Fitting an antibody to the acidic loops of a DUF3151 protein

How do you grip a surface made largely of carboxylates and exposed backbone, with little hydrophobic area to bury? Polar groups are already content in water, so a binder must offer them well-placed partners. That is the problem at this site on a bacterial DUF3151 domain-containing protein. Every structure and outcome here is a computed prediction, untested at the bench.

The target: MAKDPSDVSAPDQENAGEGVVLADSSVISALSAQGREHFNDVAKDHLNSPLVWALLAEGALLTGSESSDMAAYSYASTGVFLGRQLLEEAGWEPGDTLLWQHLPNQGLIRAMRARAQAARRLGAEEESTQLWADLEELCPDLPQ

The starting antibody Fv: VH: EVQLQQSGAELVKAGASVKLSCPASGLTSTNPYMHWVKQRPEQGLEWIGRINMESGDTKFDPKFQGKATITADTSSNTAYLQLSSLTSEDTAVYYCARKARNVFAYWGQGTTLTVSS VL: DIQMTQSSSSFSVSLGDRVTITCKATEDIYKQLAWYQQKPGSAPRLLISGASTLQTGVPSRFSGSGSGKDYTLSITSLQTEDVATYYCQQALMNPSTFGGGTKLEIK

HC and LC mark the antibody's heavy and light chains, each numbered sequentially; residues without a chain label are the target's. Initially, the HC gathers around E93 and P94, and the LC around E18 and V21. Each design modifies the best design so far and is compared with it.

Design 1. LC T53, in CDR-L2, only grazes N15 and E18. Would LC T53→Y be a step backward? Prediction: no, a step forward, and it is kept. The tyrosine lies against both residues, probably covering surface that threonine cannot reach. The antibody shifts, and HC R50 loses its salt bridge to E93.

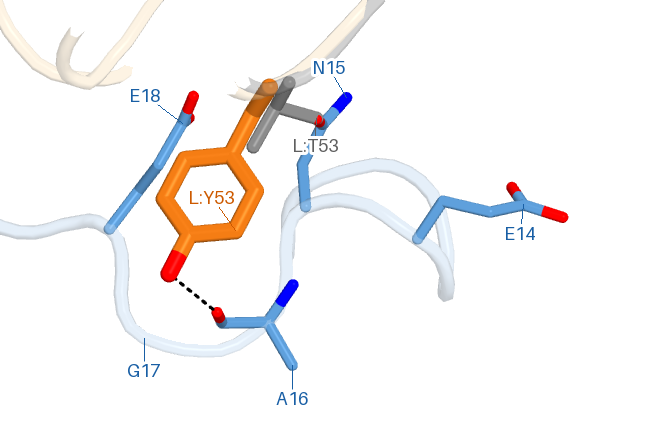
LC T53→Y beside target E14 through E18, poses overlaid, with the old side chain gray, the new one orange and the target blue. Here and below, any dashes link polar atoms that lie close in one sampled model; the text goes by what most predictions agree on, which may be fewer bonds.

Design 2. HC S29 in CDR-H1 has no stable target contact, while LC L92 in CDR-L3 rests on V21. Is binding gained or reduced with HC S29→R/LC L92→I? Prediction: neither, so both are dropped. The arginine finds no partner, and isoleucine meets V21 much as its isomer does.

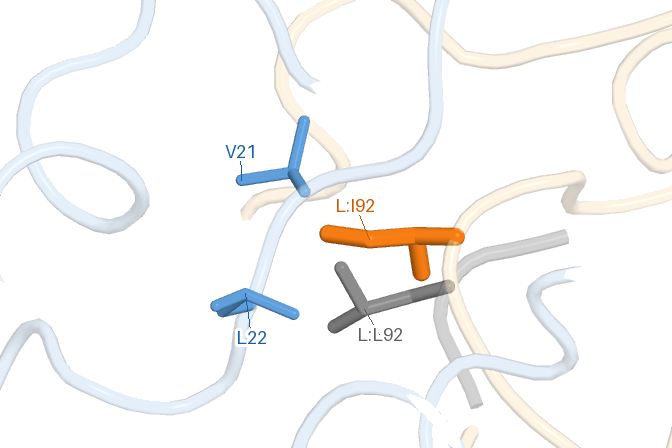
LC L92→I beside target V21 and L22.

Design 3. HC R101 in CDR-H3 hydrogen-bonds through its backbone to D96, and LC Q32 in CDR-L1 touches V21. Is HC R101→Q/LC Q32→R affinity-enhancing or affinity-reducing? Prediction: enhancing, and both are kept. In a shifted pose, the glutamine retains the D96 bond, contacts E18 and bonds to T97's side chain and backbone. The new arginine bonds to H102 and the backbone of G17 and G19. Both plausibly satisfy exposed polar groups, but their contributions cannot be separated.

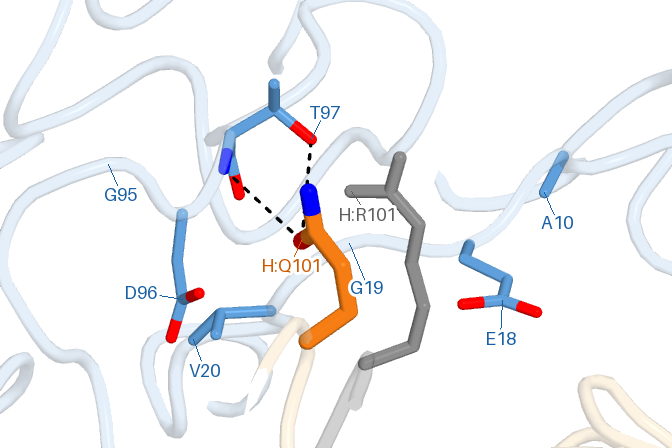
HC R101→Q among target E18, G19, D96 and T97.

Design 4. HC H35, in CDR-H1, hydrogen-bonds to E93. What happens to binding with HC H35→S? Prediction: it gets much weaker, and the histidine stays. No reliable bound arrangement emerges. Serine is probably too short to reach the carboxylate, though histidine may also support the antibody's loops.

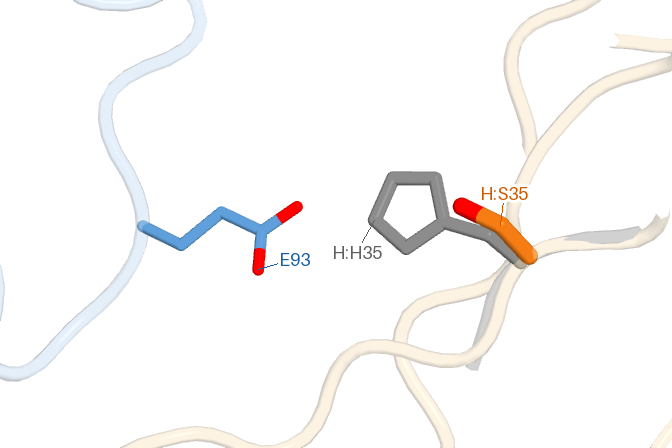
HC H35→S near target E93, with the variant laid onto the earlier pose.

Design 5. LC L92 now only brushes V21 and A90. Would LC L92→Y set the binder back? Prediction: no, it moves it forward, and tyrosine is kept. The ring settles against V21 and A23, apparently spanning a gap that leucine leaves. LC Y30 gains a hydrogen bond to S25, while LC R32 loses its bond to H102.

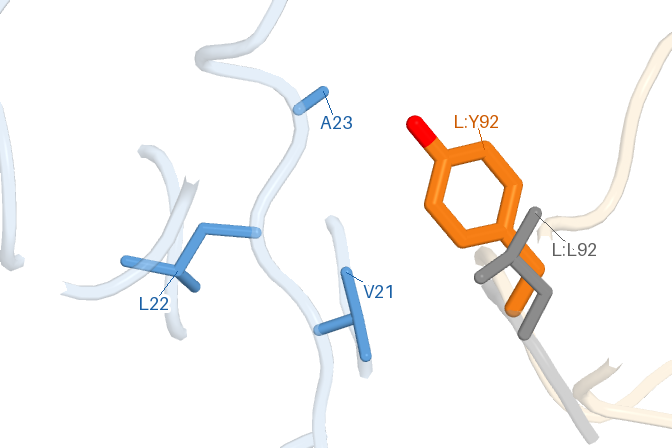
LC L92→Y beside target V21, L22 and A23.

Design 6. LC Y53 now hydrogen-bonds to the backbone of E14. Is binding gained or reduced with LC Y53→L? Prediction: about unchanged, so tyrosine stays. Leucine rests against G17 and E18, suggesting that nonpolar contact can stand in for the hydrogen bond.

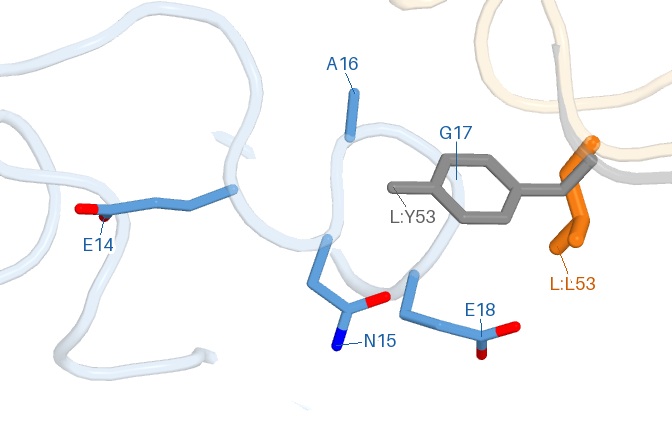
LC Y53→L along target E14 through E18.

Design 7. HC Y33 in CDR-H1 lies against E93 and P94, and LC Y53 bonds to E14's backbone. Should HC Y33→R/LC Y53→W enhance or reduce affinity? Prediction: reduce it sharply, and both are discarded. The arginine forms salt bridges with E88 and E93, and the tryptophan contacts N15 and bonds to E18. However, HC position 33 no longer covers P94, and HC K59 loses its salt bridge to E88. New charge pairs may not repay those losses, though either replacement could be responsible.

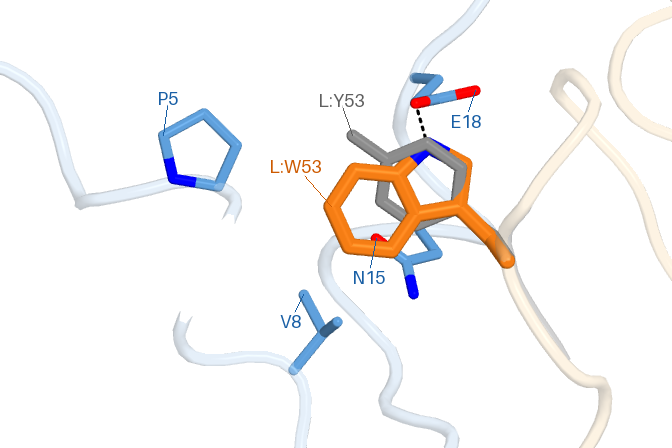
LC Y53→W near target P5, V8, N15 and E18, poses overlaid.

Design 8. HC Q101 contacts E18 and bonds to G19, D96 and T97; neighboring HC N102 bonds to A90's backbone. What happens with HC Q101→M/HC N102→G? Prediction: binding is roughly unchanged, and neither is adopted. Only the D96 backbone bond survives from that network. As the pose shifts, LC R32 gains contact with G19 and LC Y53 with N15, perhaps compensating.

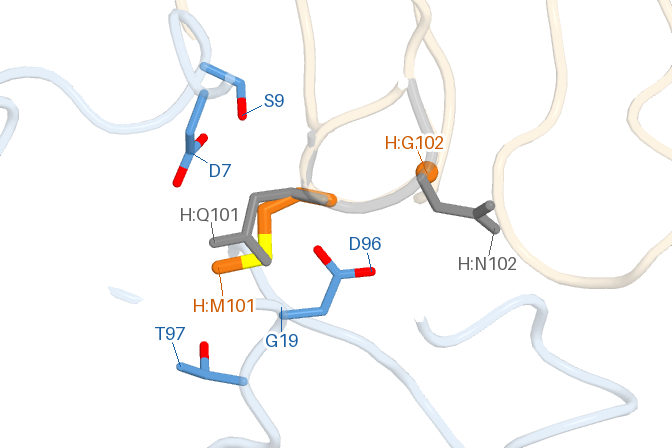
HC Q101→M/HC N102→G near target G19, D96 and T97, poses overlaid.

Design 9. HC A100 in CDR-H3 skims D96, and LC Y30 in CDR-L1 bonds to S25. Would HC A100→R/LC Y30→S be a step backward? Prediction: no, binding improves, and both are kept. The serine touches V21, and HC N102 and LC R32 both gain contact with V20. The arginine still only skims D96. A smaller LC side chain may let the loop nestle closer, or added positive charge may suit the acidic surface.

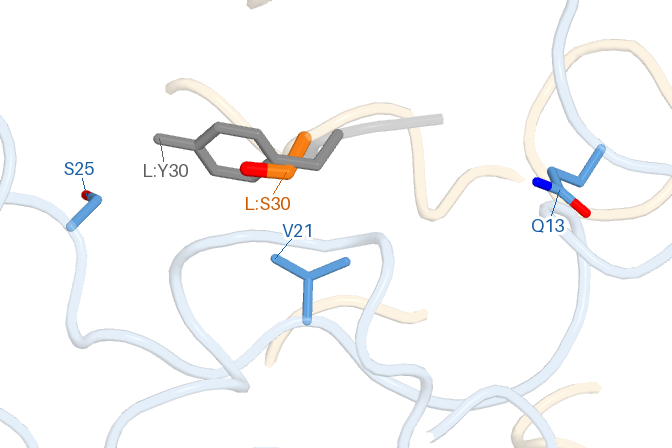
LC Y30→S near target Q13, V21 and S25.

Design 10. HC P32, in CDR-H1, sits against P94. Is binding gained or reduced with HC P32→I? Prediction: reduced, so proline stays. Isoleucine still meets P94, but HC N31 loses a hydrogen bond to E93, and CDR-H3 loses contacts with G19 and V20. Proline's rigid backbone may position its neighbors.

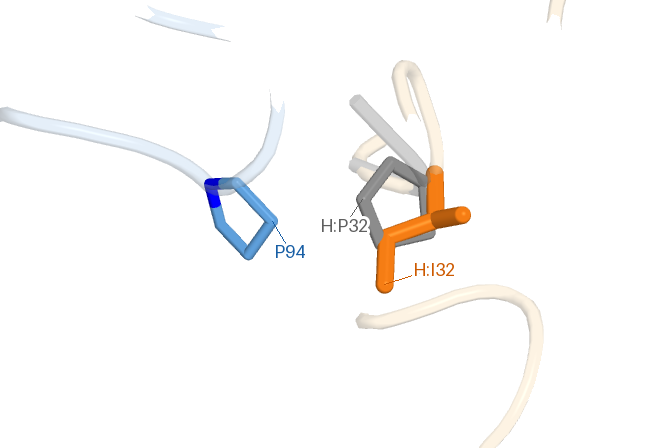
HC P32→I beside target P94, poses overlaid.

Design 11. LC Y92 leans on V21. Is LC Y92→N affinity-enhancing or affinity-reducing? Prediction: strongly reducing, so it is set aside. Asparagine leaves V21 and merely grazes A90, while HC Q101 loses its bonds to the G19 and T97 backbone. The ring seems to steady the interface beyond its own contact.

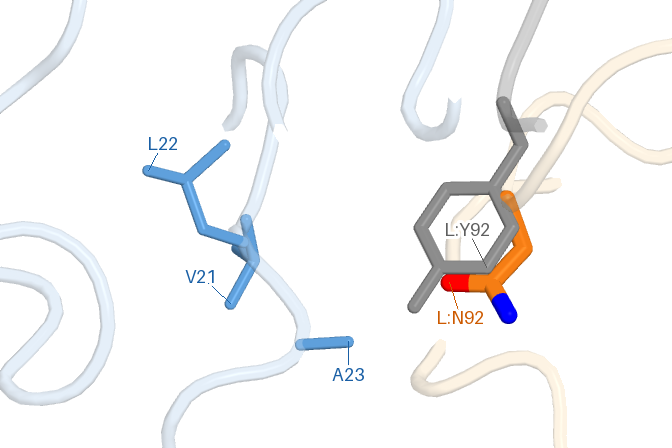
LC Y92→N beside target V21, L22 and A23.

Design 12. HC R100 is marginally in touch with D96, and LC K31 in CDR-L1 has no lasting contact. What happens with HC R100→Y/LC K31→R? Prediction: binding weakens, and neither is kept. The tyrosine reaches A10, P11 and A16, while the arginine remains unpartnered. The pose shifts and HC Q101 loses E18 and G19, so the new contacts may come at the expense of better ones.

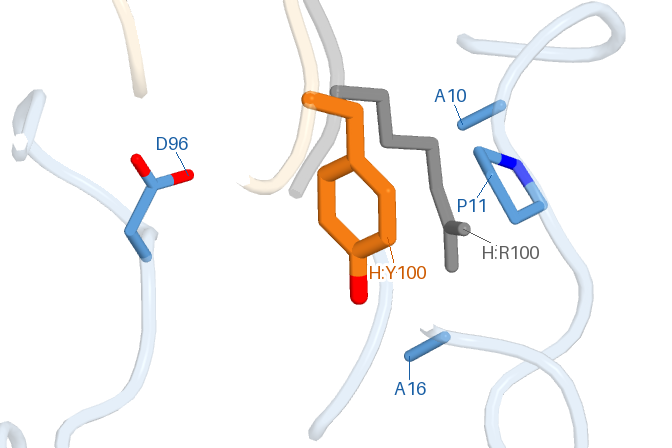
HC R100→Y near target A10, P11, A16 and D96, poses overlaid.

Design 13. HC Q101 links E18 and G19 to D96 and T97, while LC Y92 covers V21. Would HC Q101→N/LC Y92→V be a step backward? Prediction: yes, a large one, and both are dropped. The shorter amide keeps the backbone-mediated bonds with D96 and T97 but loses the other hydrogen bonds. Valine misses V21, and the shifted antibody loses contacts with V20. Given design 11, losing the ring could explain much of this.

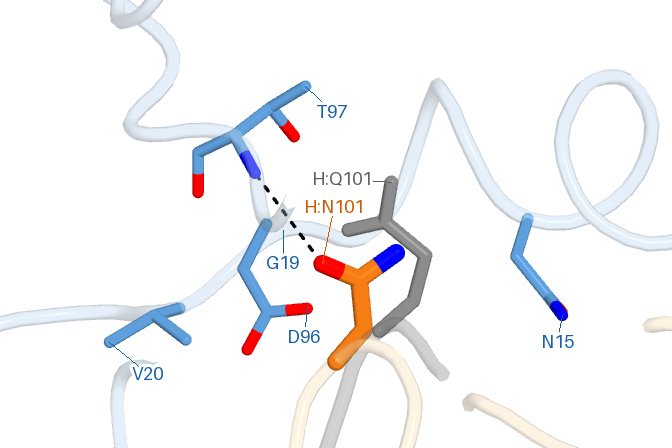
HC Q101→N near target G19, V20, D96 and T97, poses overlaid.

Design 14. Again the starting point is LC Y92 against V21. Is binding gained or reduced with LC Y92→L, restoring the original residue? Prediction: greatly reduced, so tyrosine stays. Leucine only brushes A90, and HC Q101 loses E18 and its G19 bond as the pose moves, despite new salt bridges elsewhere. Hydrophobicity alone seems insufficient without the ring's reach.

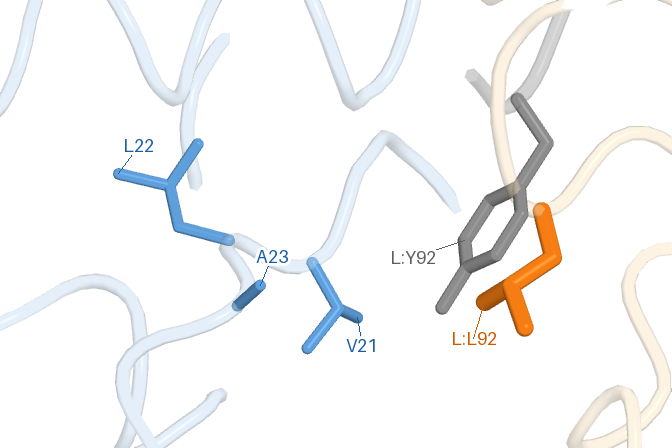
LC Y92→L beside target V21, L22 and A23.

Design 15. HC K59, in CDR-H2, forms a salt bridge with E88. Should HC K59→H enhance or reduce affinity? Prediction: neither, and lysine stays. Histidine makes no consistent contact, so the bridge appears dispensable, perhaps because water solvates both charges well.

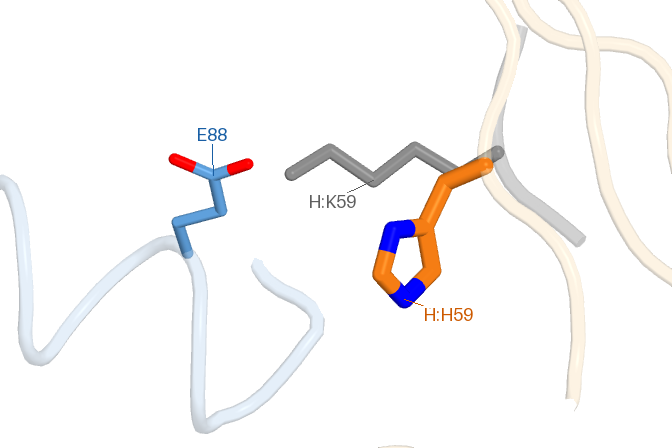
HC K59→H near target E88.

Design 16. LC S30 touches V21. What happens with LC S30→V? Prediction: binding stays about level, and serine remains. Valine makes the same contact, suggesting that a small side chain serves whether polar or not.

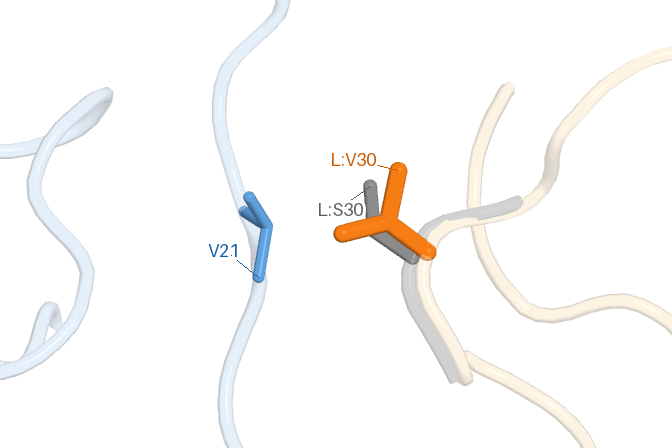
LC S30→V beside target V21.

Design 17. HC T30 in CDR-H1 grazes P94 and G95, while LC Y53 lies along A16 and G17. Would HC T30→A/LC Y53→R be a step backward? Prediction: yes, binding worsens, and neither is kept. Alanine stays peripheral, while arginine bonds to A16's backbone and forms a salt bridge with E18. The pose shifts and CDR-H3 loses contacts with E18, G19 and V20, so the arginine may be competing for that loop.

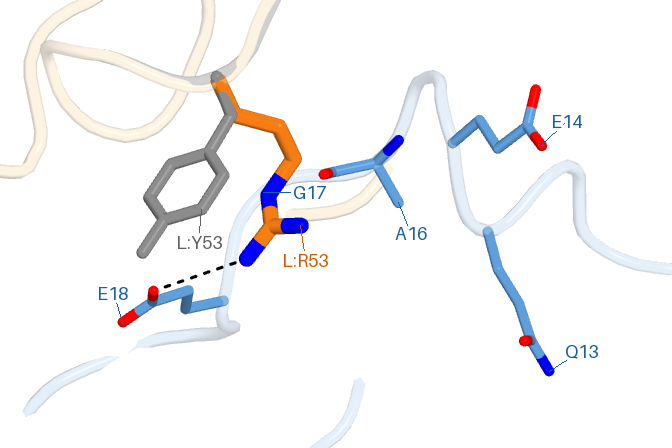
LC Y53→R near target A16, G17 and E18, poses overlaid.

The best overall is design 9, carrying HC A100→R/HC R101→Q/LC Y30→S/LC Q32→R/LC T53→Y/LC L92→Y. It is predicted to bind far better than the starting antibody, with a confidently modelled interface.

Its sequence: VH: EVQLQQSGAELVKAGASVKLSCPASGLTSTNPYMHWVKQRPEQGLEWIGRINMESGDTKFDPKFQGKATITADTSSNTAYLQLSSLTSEDTAVYYCARKRQNVFAYWGQGTTLTVSS VL: DIQMTQSSSSFSVSLGDRVTITCKATEDISKRLAWYQQKPGSAPRLLISGASYLQTGVPSRFSGSGSGKDYTLSITSLQTEDVATYYCQQAYMNPSTFGGGTKLEIK

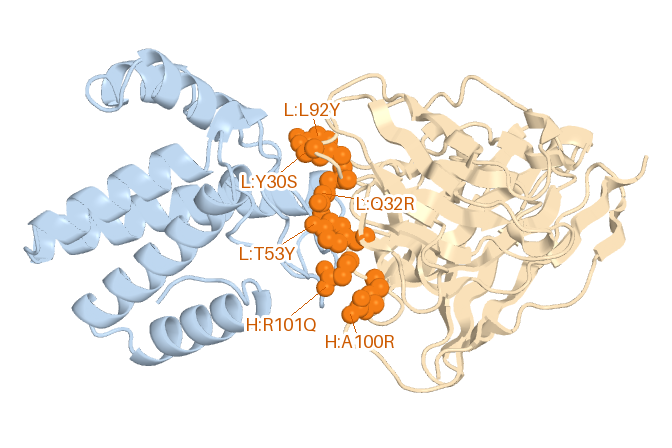
The final complex, with the target pale blue, the antibody pale orange and the changed side chains as orange spheres.

So what does this target want? The predictions favor a grip on both of its loops. Around E93 and P94, that means histidine at HC 35 to bond with the carboxylate, proline at HC 32 and probably tyrosine at HC 33. Around V21, it means tyrosine at LC 92, with a small residue tolerated at LC 30. Tyrosine or leucine at LC 53 covers the stretch near G17.

The predictions also favor arginine at LC 32, bonding to the backbone of A16, E18 and G19, together with glutamine at HC 101, which bridges the loops. That glutamine is negotiable, since methionine holds level when paired with glycine at HC 102.

They argue against shrinking LC 92 or HC 35, replacing the proline, or chasing salt bridges at the cost of fit. Even on this acidic surface, new charge pairs repeatedly accompany weaker predicted binding, and giving up the one at HC 59 makes little difference.